Notes on a small helical binder for a DUF6504 domain protein

The target is a DUF6504 domain-containing protein from a Microbacteriaceae bacterium, a small domain whose strands and loops form the binding site studied here. The binder is a minibinder of 91 residues, and the two helices nearest its start supply nearly all of its contacts. Every structure in these notes is a computed model, and every verdict of stronger or weaker comes from predicted scoring of the interface, not from a measured affinity.

Target sequence: MGRIDEAVAVLVDHEGAPTLFRWREKDYQVSSRPVRWFARAEWWAGERAHRGIGSGVLEVEMWRFLATADGSKTSFELLHNSAANSWKLLRRFE

Starting binder sequence: SEEERKRRLFEAMKSNVNALIEEVERKGMSARFIKLILKRMRKLFKDPDRRLGKIIEKYEKKFMKAKSNKEQEKVLKDFLAEVEEEERKSQ

Here is the predicted structure of the unmutated complex.
Amino acid sequence: MGRIDEAVAVLVDHEGAPTLFRWREKDYQVSSRPVRWFARAEWWAGERAHRGIGSGVLEVEMWRFLATADGSKTSFELLHNSAANSWKLLRRFE
Amino acid sequence: SEEERKRRLFEAMKSNVNALIEEVERKGMSARFIKLILKRMRKLFKDPDRRLGKIIEKYEKKFMKAKSNKEQEKVLKDFLAEVEEEERKSQ
Repeated sequence: MGRIDEAVAVLVDHEGAPTLFRWREKDYQVSSRPVRWFARAEWWAGERAHRGIGSGVLEVEMWRFLATADGSKTSFELLHNSAANSWKLLRRFE
Repeated sequence: SEEERKRRLFEAMKSNVNALIEEVERKGMSARFIKLILKRMRKLFKDPDRRLGKIIEKYEKKFMKAKSNKEQEKVLKDFLAEVEEEERKSQ
């Protein structure tokens, strides 16, 4: 289980759910129904600049899903800061 | 609600187009990958909103004709501008 903190490009469907993301030169196709929850974003210091630091507690979307690249399935956890329109890959699970 | 669904739809579309613009600016994506994403966007968005589907198709065609990074970037920025205009009309 690795902890990551890298910006990623994410393609979302019409409901805002991730469907594809690119990480370290690989394209990962989401292959399960993503699970979403909301979290407080104080520990997301890198993302706060895009929303205005003085706004206090930020609500961010957390996403977990299985995704496939090169035939291998892996679980991923992504953070979406909707105010900054940015995505980060936080965790990869074996 | 229908208002919430429309809001999510436009936010999702803008998120996708901005992601493409960033990738072209970073030169981190090949034109083939961006074309794949545009094709997928058309499939994902054409049924929920016919107008957005047509806008995606329009800019997919323009992107395929663009011959330089500069032209590709302009196409995508025009795409975003038209999505934002459509959003304003729908409010």

The target's site is mixed in character. Its center is a nonpolar stretch of strand, Ala9, Val10, Leu11 and Val12, with Ala7 and Val8 leading into it and Leu20 and Phe21 on a neighboring strand. Around this lie charged and polar residues: Arg22, Glu25, Asp27, Gln29, Arg36 and Asn85. A loop from Asp13 to Gly16 closes one end.

In the starting binder, helix 1 sets Leu9 and Ala12 against the target's His14, and Asn16 against Leu11 and Val12, with a hydrogen bond from its side chain to the backbone of Val12. Helix 2 places Phe33 on Arg22 and Asp27, Ile37 on Leu11, and Arg40 on Leu11 and Gln29. This binder is the first reference. Each variant carries one mutation made in the current reference, and a mutation is kept only when the variant is predicted to be better.

We begin on helix 1 with Glu23Phe. In the reference, the binder's Glu23 rests on the target's Ala9. Flag this variant as probably looser than the reference, by a plain margin; the reference stays as it is. Phe23 still covers Ala9 and adds Leu11 and Arg22, so the count of neighbors rises while the prediction falls. One possible reason is charge: Glu is acidic and Phe is not, and the target's basic Arg22 is close by.

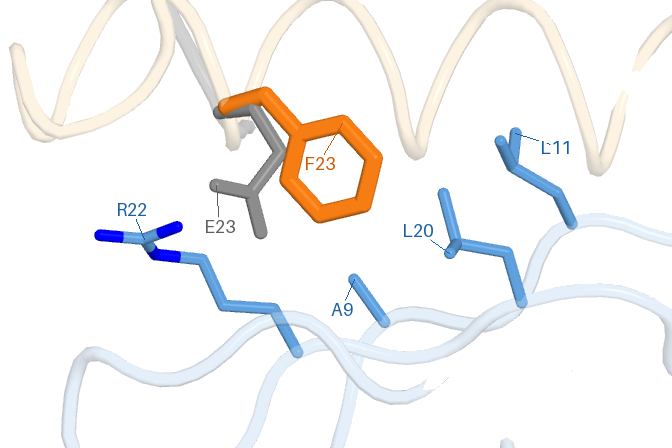
Close-up of Glu23Phe, with the old side chain in gray, the new one in orange and the target's Ala9, Leu11, Leu20 and Arg22 in blue. The close-ups each come from a single predicted structure, whose polar contacts are dashed; the discussion ignores those that don't recur across predictions.

Next comes the neighboring residue, in Glu22Phe. Glu22 has no steady contact with the target. In this variant the binder's hold on the target is predicted to be plainly stronger, and Phe22 enters the reference. The new ring sits on the target's Ala7, Val8 and Ala9, and nearby Asn18 now meets Asn85. A likely reason is that a large nonpolar side chain suits these three nonpolar residues better than a charged one.

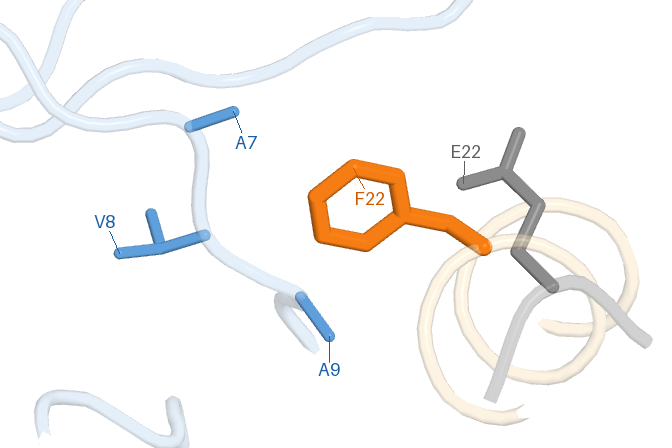
Close-up of Glu22Phe beside the target's Ala7, Val8 and Ala9.

The loop between the helices is the site of Gly28Lys. Gly28 has no side chain to offer and no steady target contact. Introducing the lysine is predicted to increase the binder's affinity for the target by a plain margin, so Lys28 joins Phe22 in the reference. The contact gained is faint, no more than a light touch on the target's Glu25. Opposite charges may help here, though so slight a contact leaves the explanation uncertain.

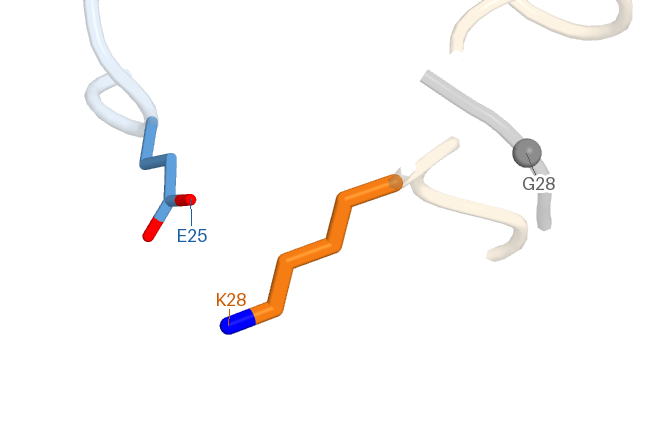
Close-up of Gly28Lys near the target's Glu25.

Now we return to position 22 with Phe22Met. The phenylalanine covers Ala7, Val8 and Ala9, and in the present reference its neighbor Glu23 forms a salt bridge with the target's Arg22, while Arg32 forms one with Asp27. Flag this variant as probably much looser than the reference, which is kept. Met22 holds Val8 and Ala9 but loses Ala7, and both salt bridges disappear from the model. Met is nonpolar but lacks an aromatic ring, which may be part of the difference.

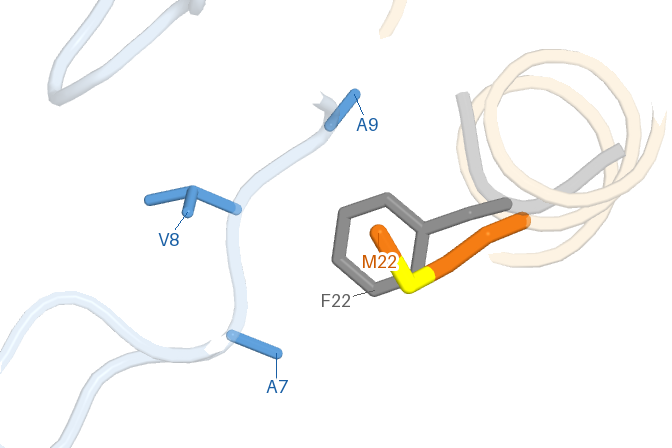
Close-up of Phe22Met beside the target's Ala7, Val8 and Ala9.

Further up helix 1 is Ala12Arg. Ala12 is a small residue resting on the target's His14. In this variant the binder's hold is predicted to be far weaker, and Ala12 remains. Arg12 actually reaches more of the target: it lies against Val12, His14, Glu15 and Gly16, and its side chain hydrogen-bonds to the backbone of His14 and Glu15. Meanwhile Phe22 loses Ala7 and Val8. The larger side chain may cost more in fit than its own contacts return.

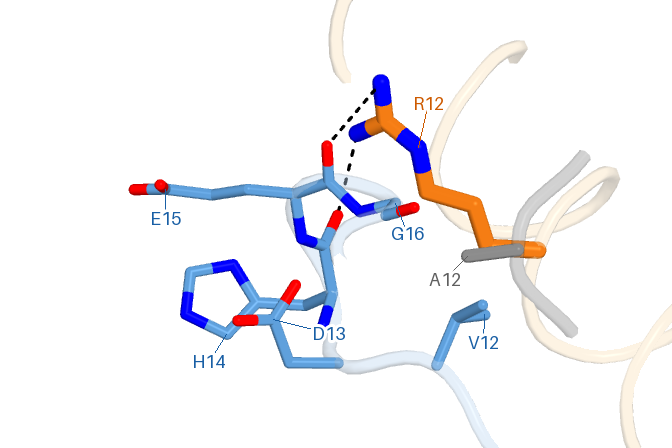
Close-up of Ala12Arg beside the target's Val12, Asp13, His14, Glu15 and Gly16.

Phe22Ile tests a smaller nonpolar residue where the ring covers Ala7, Val8 and Ala9. Introducing it is predicted to decrease the binder's affinity for the target by a large margin, so Phe22 stays. Ile22 leaves all three residues and only grazes the target's Asn85. The salt bridges from Glu23 to Arg22 and from Arg32 to Asp27 are gone as well. Ile is nonpolar but smaller than Phe, and probably cannot fill the same space.

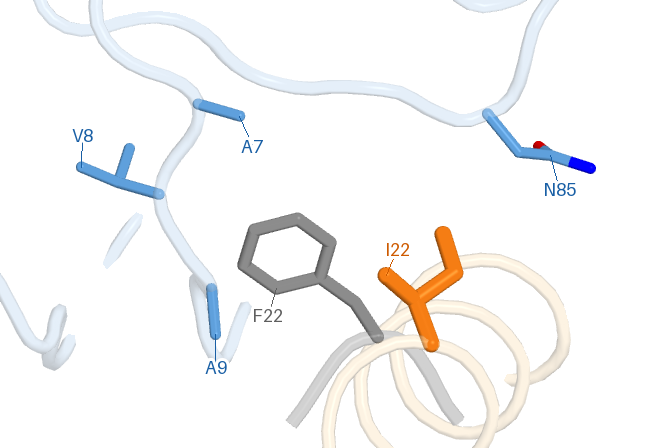
Close-up of Phe22Ile with the target's Ala7, Val8, Ala9 and Asn85.

Ala12Phe puts an aromatic ring where the small Ala12 rests on His14. Flag it as probably far looser than the reference, which does not change. As with arginine at this position, the contacts themselves grow: Phe12 lies against Val12, His14, Glu15 and Gly16. The contacts do not explain the loss. Since a charged and a nonpolar side chain both do badly here, size is the more likely problem.

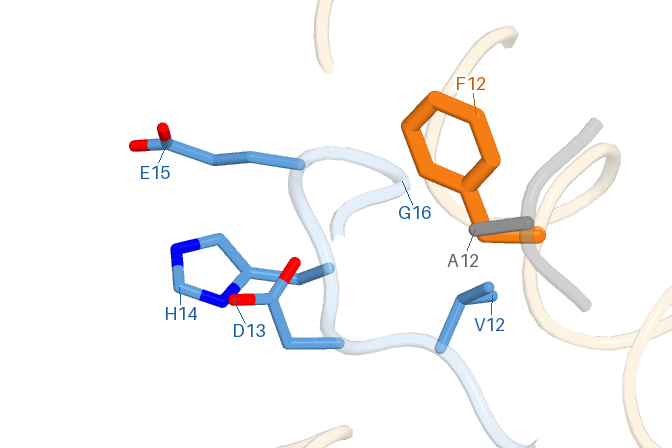
Close-up of Ala12Phe beside the target's Val12, Asp13, His14, Glu15 and Gly16.

Phe22Arg replaces the ring over Ala7, Val8 and Ala9 with a long, positively charged side chain. In this variant the binder's hold on the target is predicted to be much weaker, and the mutation is dropped. Arg22 of the binder gives up the three nonpolar neighbors and hydrogen-bonds instead to the backbone of the target's Asn85. Asn18 loses Asn85, Ala19 loses Ala9, and the salt bridge from Glu23 goes too. A charged group is probably a poor replacement on a nonpolar patch.

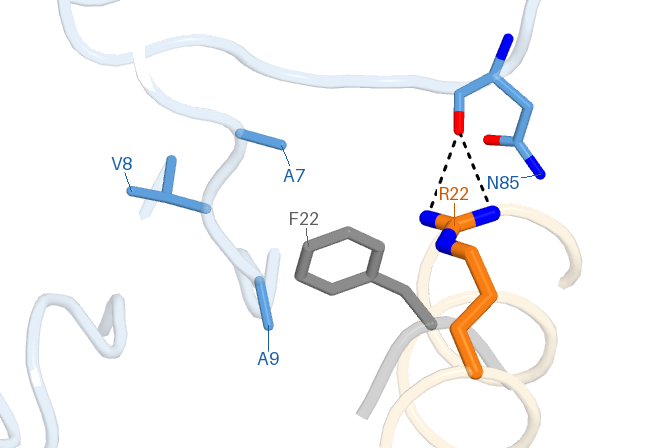
Close-up of Phe22Arg with the target's Ala7, Val8, Ala9 and Asn85.

Glu23His alters the residue that holds the target's Arg22 in a salt bridge. Introducing histidine is predicted to decrease affinity sharply, and Glu23 is retained. His23 settles on Ala9 and its side chain hydrogen-bonds to that residue's backbone, but the salt bridge is lost, as is the one between the binder's Arg32 and Asp27. Histidine lacks the full negative charge of glutamate, which fits the loss, and fits the earlier phenylalanine result too.

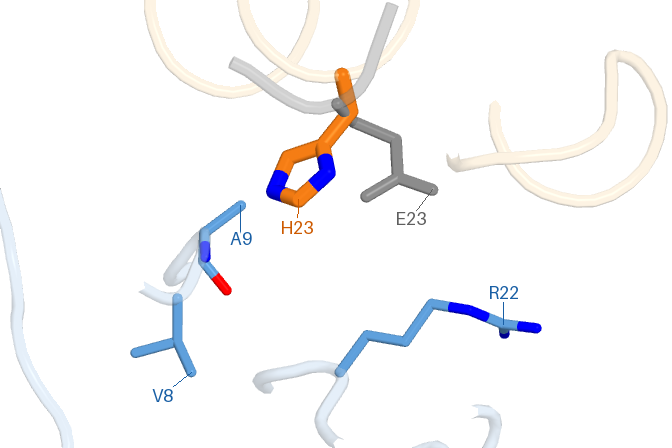
Close-up of Glu23His with the target's Val8, Ala9 and Arg22.

Ala19Tyr enlarges a small helix 1 residue that sits on the target's Ala9. Flag this variant as probably much looser than the reference, which is unchanged. Tyr19 still lies on Ala9, but Phe22 loses Ala7, Val8 and Ala9 together. The likely reason is bulk: the larger side chain appears to take its place at the expense of Phe22.

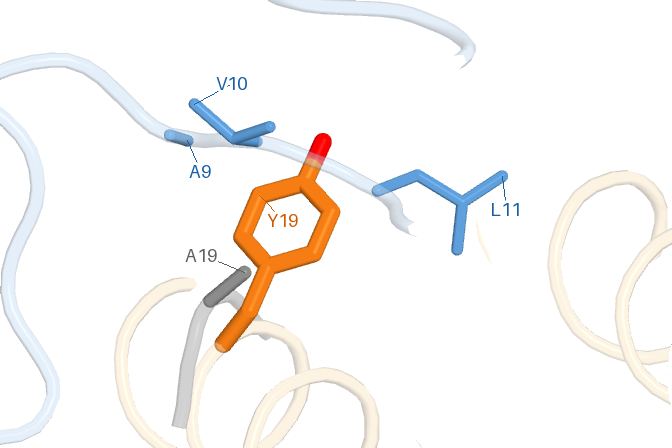
Close-up of Ala19Tyr with the target's Ala9, Val10 and Leu11.

On helix 2, Arg32Ile removes a charge. Arg32 forms a salt bridge with the target's Asp27, although it also lies near the like-charged Arg22. In this variant the binder's hold is predicted to be far weaker, so the arginine stays. Ile32 has no steady contact with the target, the Glu23 salt bridge is lost, Phe33 leaves Phe21 and Leu36 leaves Leu20. An uncharged side chain cannot pair with Asp27, which probably accounts for part of the loss.

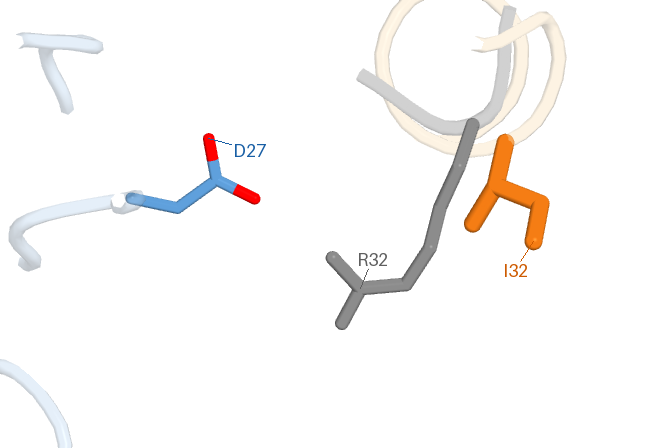
Close-up of Arg32Ile near the target's Asp27.

Arg26Glu reverses a charge in the loop, at a residue with no steady target contact in the reference. Introducing it is predicted to reduce affinity by a large margin, and Arg26 is kept. Glu26 makes no steady contact either. What changes is next door, where Glu23 drops its salt bridge with the target's Arg22 and rests on Ala9 instead. Why a mutation here should cause this is not clear from the contacts.

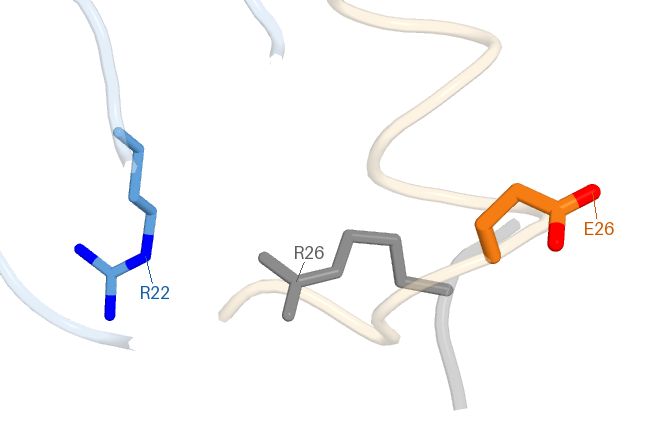
Close-up of Arg26Glu with the target's Arg22.

Phe33Met changes a broad helix 2 contact, since Phe33 covers the target's Leu20, Phe21, Arg22 and Asp27. Flag this variant as probably far looser than the reference, which stands. Met33 keeps only a light touch on Asp27, and Phe22 on the other helix loses all three of its neighbors. The backbone of Lys28 gains a hydrogen bond to Arg22, evidently too little to compensate. The loss of the aromatic ring is a reasonable suspect.

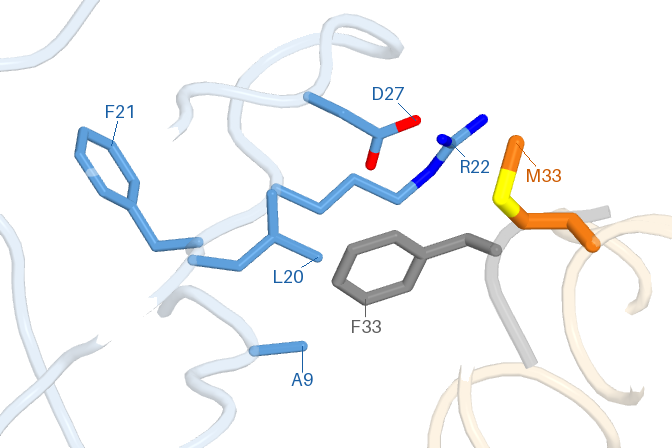
Close-up of Phe33Met with the target's Ala9, Leu20, Phe21, Arg22 and Asp27.

Arg26Thr tries a small, neutral residue at the same loop position, where arginine has no steady contact. In this variant the binder's hold on the target is predicted to be much weaker, and arginine is retained again. Thr26 makes no steady contact, while the salt bridges from Glu23 to Arg22 and from Arg32 to Asp27 both vanish. Both replacements remove a positive charge, so that charge may matter, but the contacts give only indirect support.

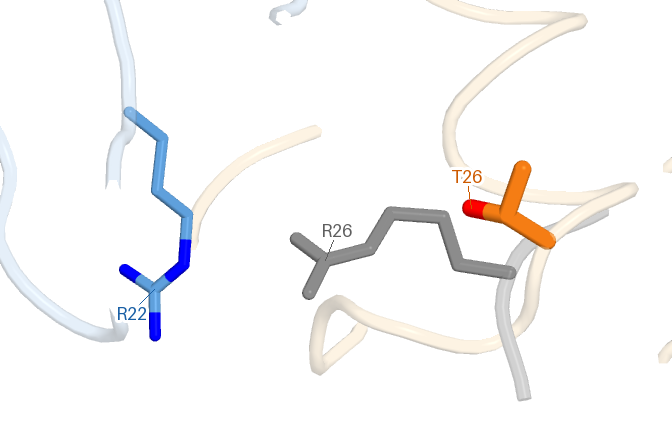
Close-up of Arg26Thr with the target's Arg22.

Phe22Tyr keeps the aromatic ring over Ala7, Val8 and Ala9 and adds a hydroxyl group. Introducing it is predicted to decrease affinity by a large margin, and Phe22 holds its place. Tyr22 touches only Ala7, Glu23 loses its salt bridge with Arg22, and Phe33 leaves Phe21. The added polar group probably sits poorly against this nonpolar patch, so a ring alone is not enough.

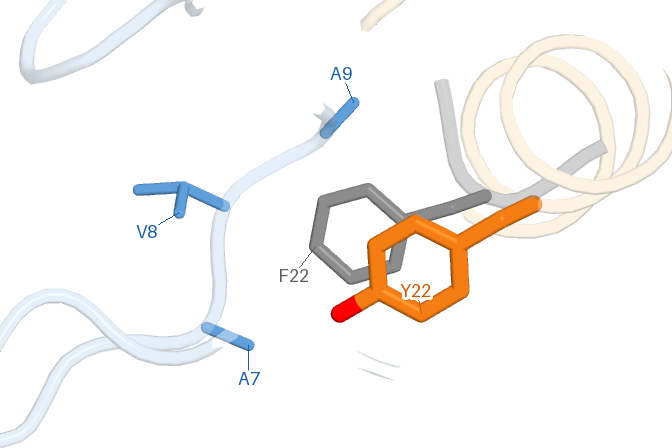
Close-up of Phe22Tyr beside the target's Ala7, Val8 and Ala9.

Asn18Val exchanges a polar residue for a nonpolar one where Asn18 meets the target's Asn85. Flag it as probably much looser than the reference, which remains. Val18 still lies against Asn85, yet Phe22 loses Ala9 and Glu23 loses its salt bridge. A polar side chain is the more natural neighbor for asparagine, which may contribute.

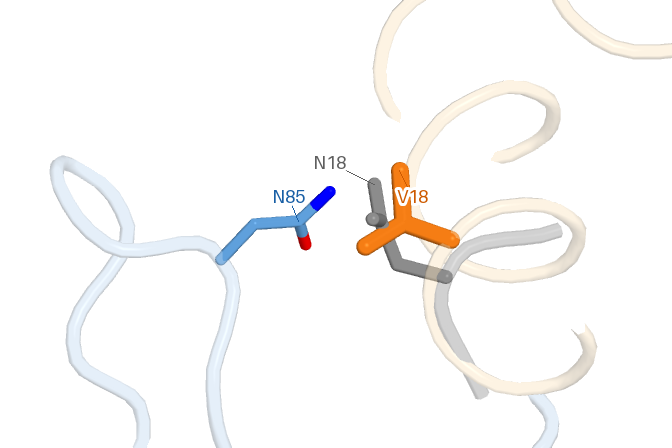
Close-up of Asn18Val near the target's Asn85.

Ala19Ser makes a much smaller change at position 19, where alanine rests on Ala9. In this variant the binder's hold on the target is predicted to be plainly stronger, and Ser19 joins Phe22 and Lys28 in the reference. Ser19 touches both Ala9 and Val10, and its side chain hydrogen-bonds to the backbone of Val10. Serine is small and polar, so it can probably add this bond without the bulk of tyrosine.

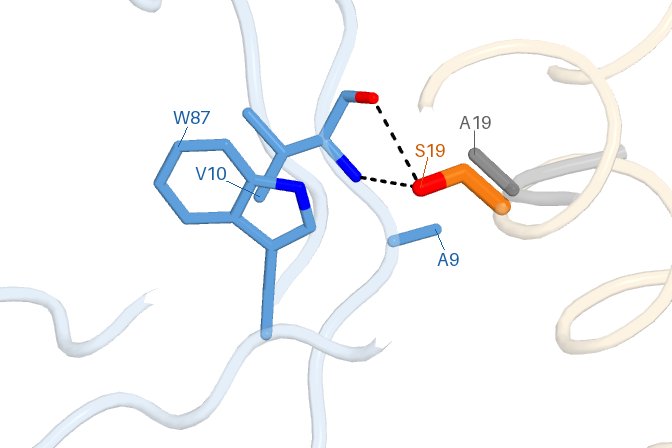
Close-up of Ala19Ser with the target's Ala9, Val10 and Trp87.

Asn16Leu concerns a central residue of helix 1. Asn16 lies on Leu11 and Val12 and hydrogen-bonds through its side chain to the backbone of Val12. Introducing leucine is predicted to decrease affinity greatly, and the asparagine is kept. The model no longer places the binder reliably, so no new contacts can be read from it. Leucine cannot replace the side chain's hydrogen bond, which is a likely part of the loss.

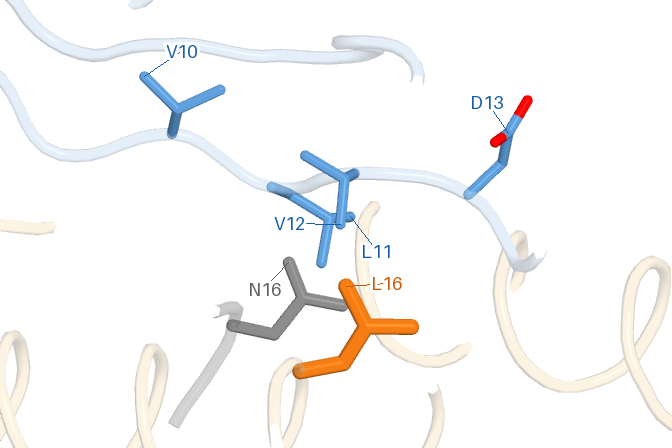
Close-up of Asn16Leu with the target's Val10, Leu11, Val12 and Asp13.

Arg8Glu reverses a charge near the start of helix 1, where Arg8 lies close to the like-charged Arg36 of the target. Flag this variant as probably indistinguishable from the reference; the mutation is not carried forward. Glu8 merely brushes His14 and forms no steady contact with Arg36. Removing a like-charge pair might be expected to help, but with no firm new contact the balance seems to be even.

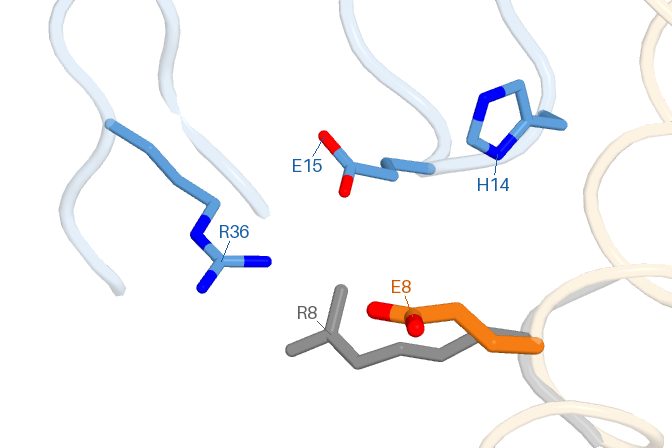
Close-up of Arg8Glu with the target's His14, Glu15 and Arg36.

The best design overall is therefore the reference carrying Glu22Phe, Gly28Lys and Ala19Ser, and it is predicted to be far better than the starting binder.

Final binder sequence: SEEERKRRLFEAMKSNVNSLIFEVERKKMSARFIKLILKRMRKLFKDPDRRLGKIIEKYEKKFMKAKSNKEQEKVLKDFLAEVEEEERKSQ

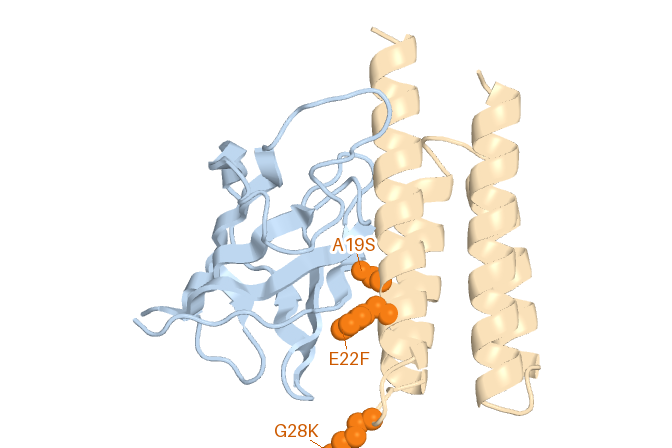
The whole final complex, with the target in pale blue, the binder in pale orange and the side chains that differ from the start shown as orange spheres.

What, then, does this target want from a binder? For the nonpolar patch of Ala7, Val8 and Ala9, the predictions favor phenylalanine at position 22. Methionine, isoleucine, arginine and tyrosine all fare much worse there, so size, ring and lack of polarity seem to matter together. Phe33 does similar work over Leu20, Phe21, Arg22 and Asp27, and methionine is a poor substitute.

Beside these rings, the predictions favor matched charges: an acid at position 23 for the target's Arg22 and a base at position 32 for Asp27. Arg26 is also worth keeping, though the reason is less certain. Lys28, near Glu25, is favored over glycine despite its faint contact.

Where helix 1 runs close to the strand, small or polar residues are favored. Position 19 accepts serine but not tyrosine, position 12 does best with alanine, and Asn16 and Asn18 should stay polar. Avoid bulk at positions 12 and 19, even when it promises more contacts: several variants here gain neighbors and are still predicted to bind less well. Position 8 appears tolerant of either charge, at least for the one exchange tried.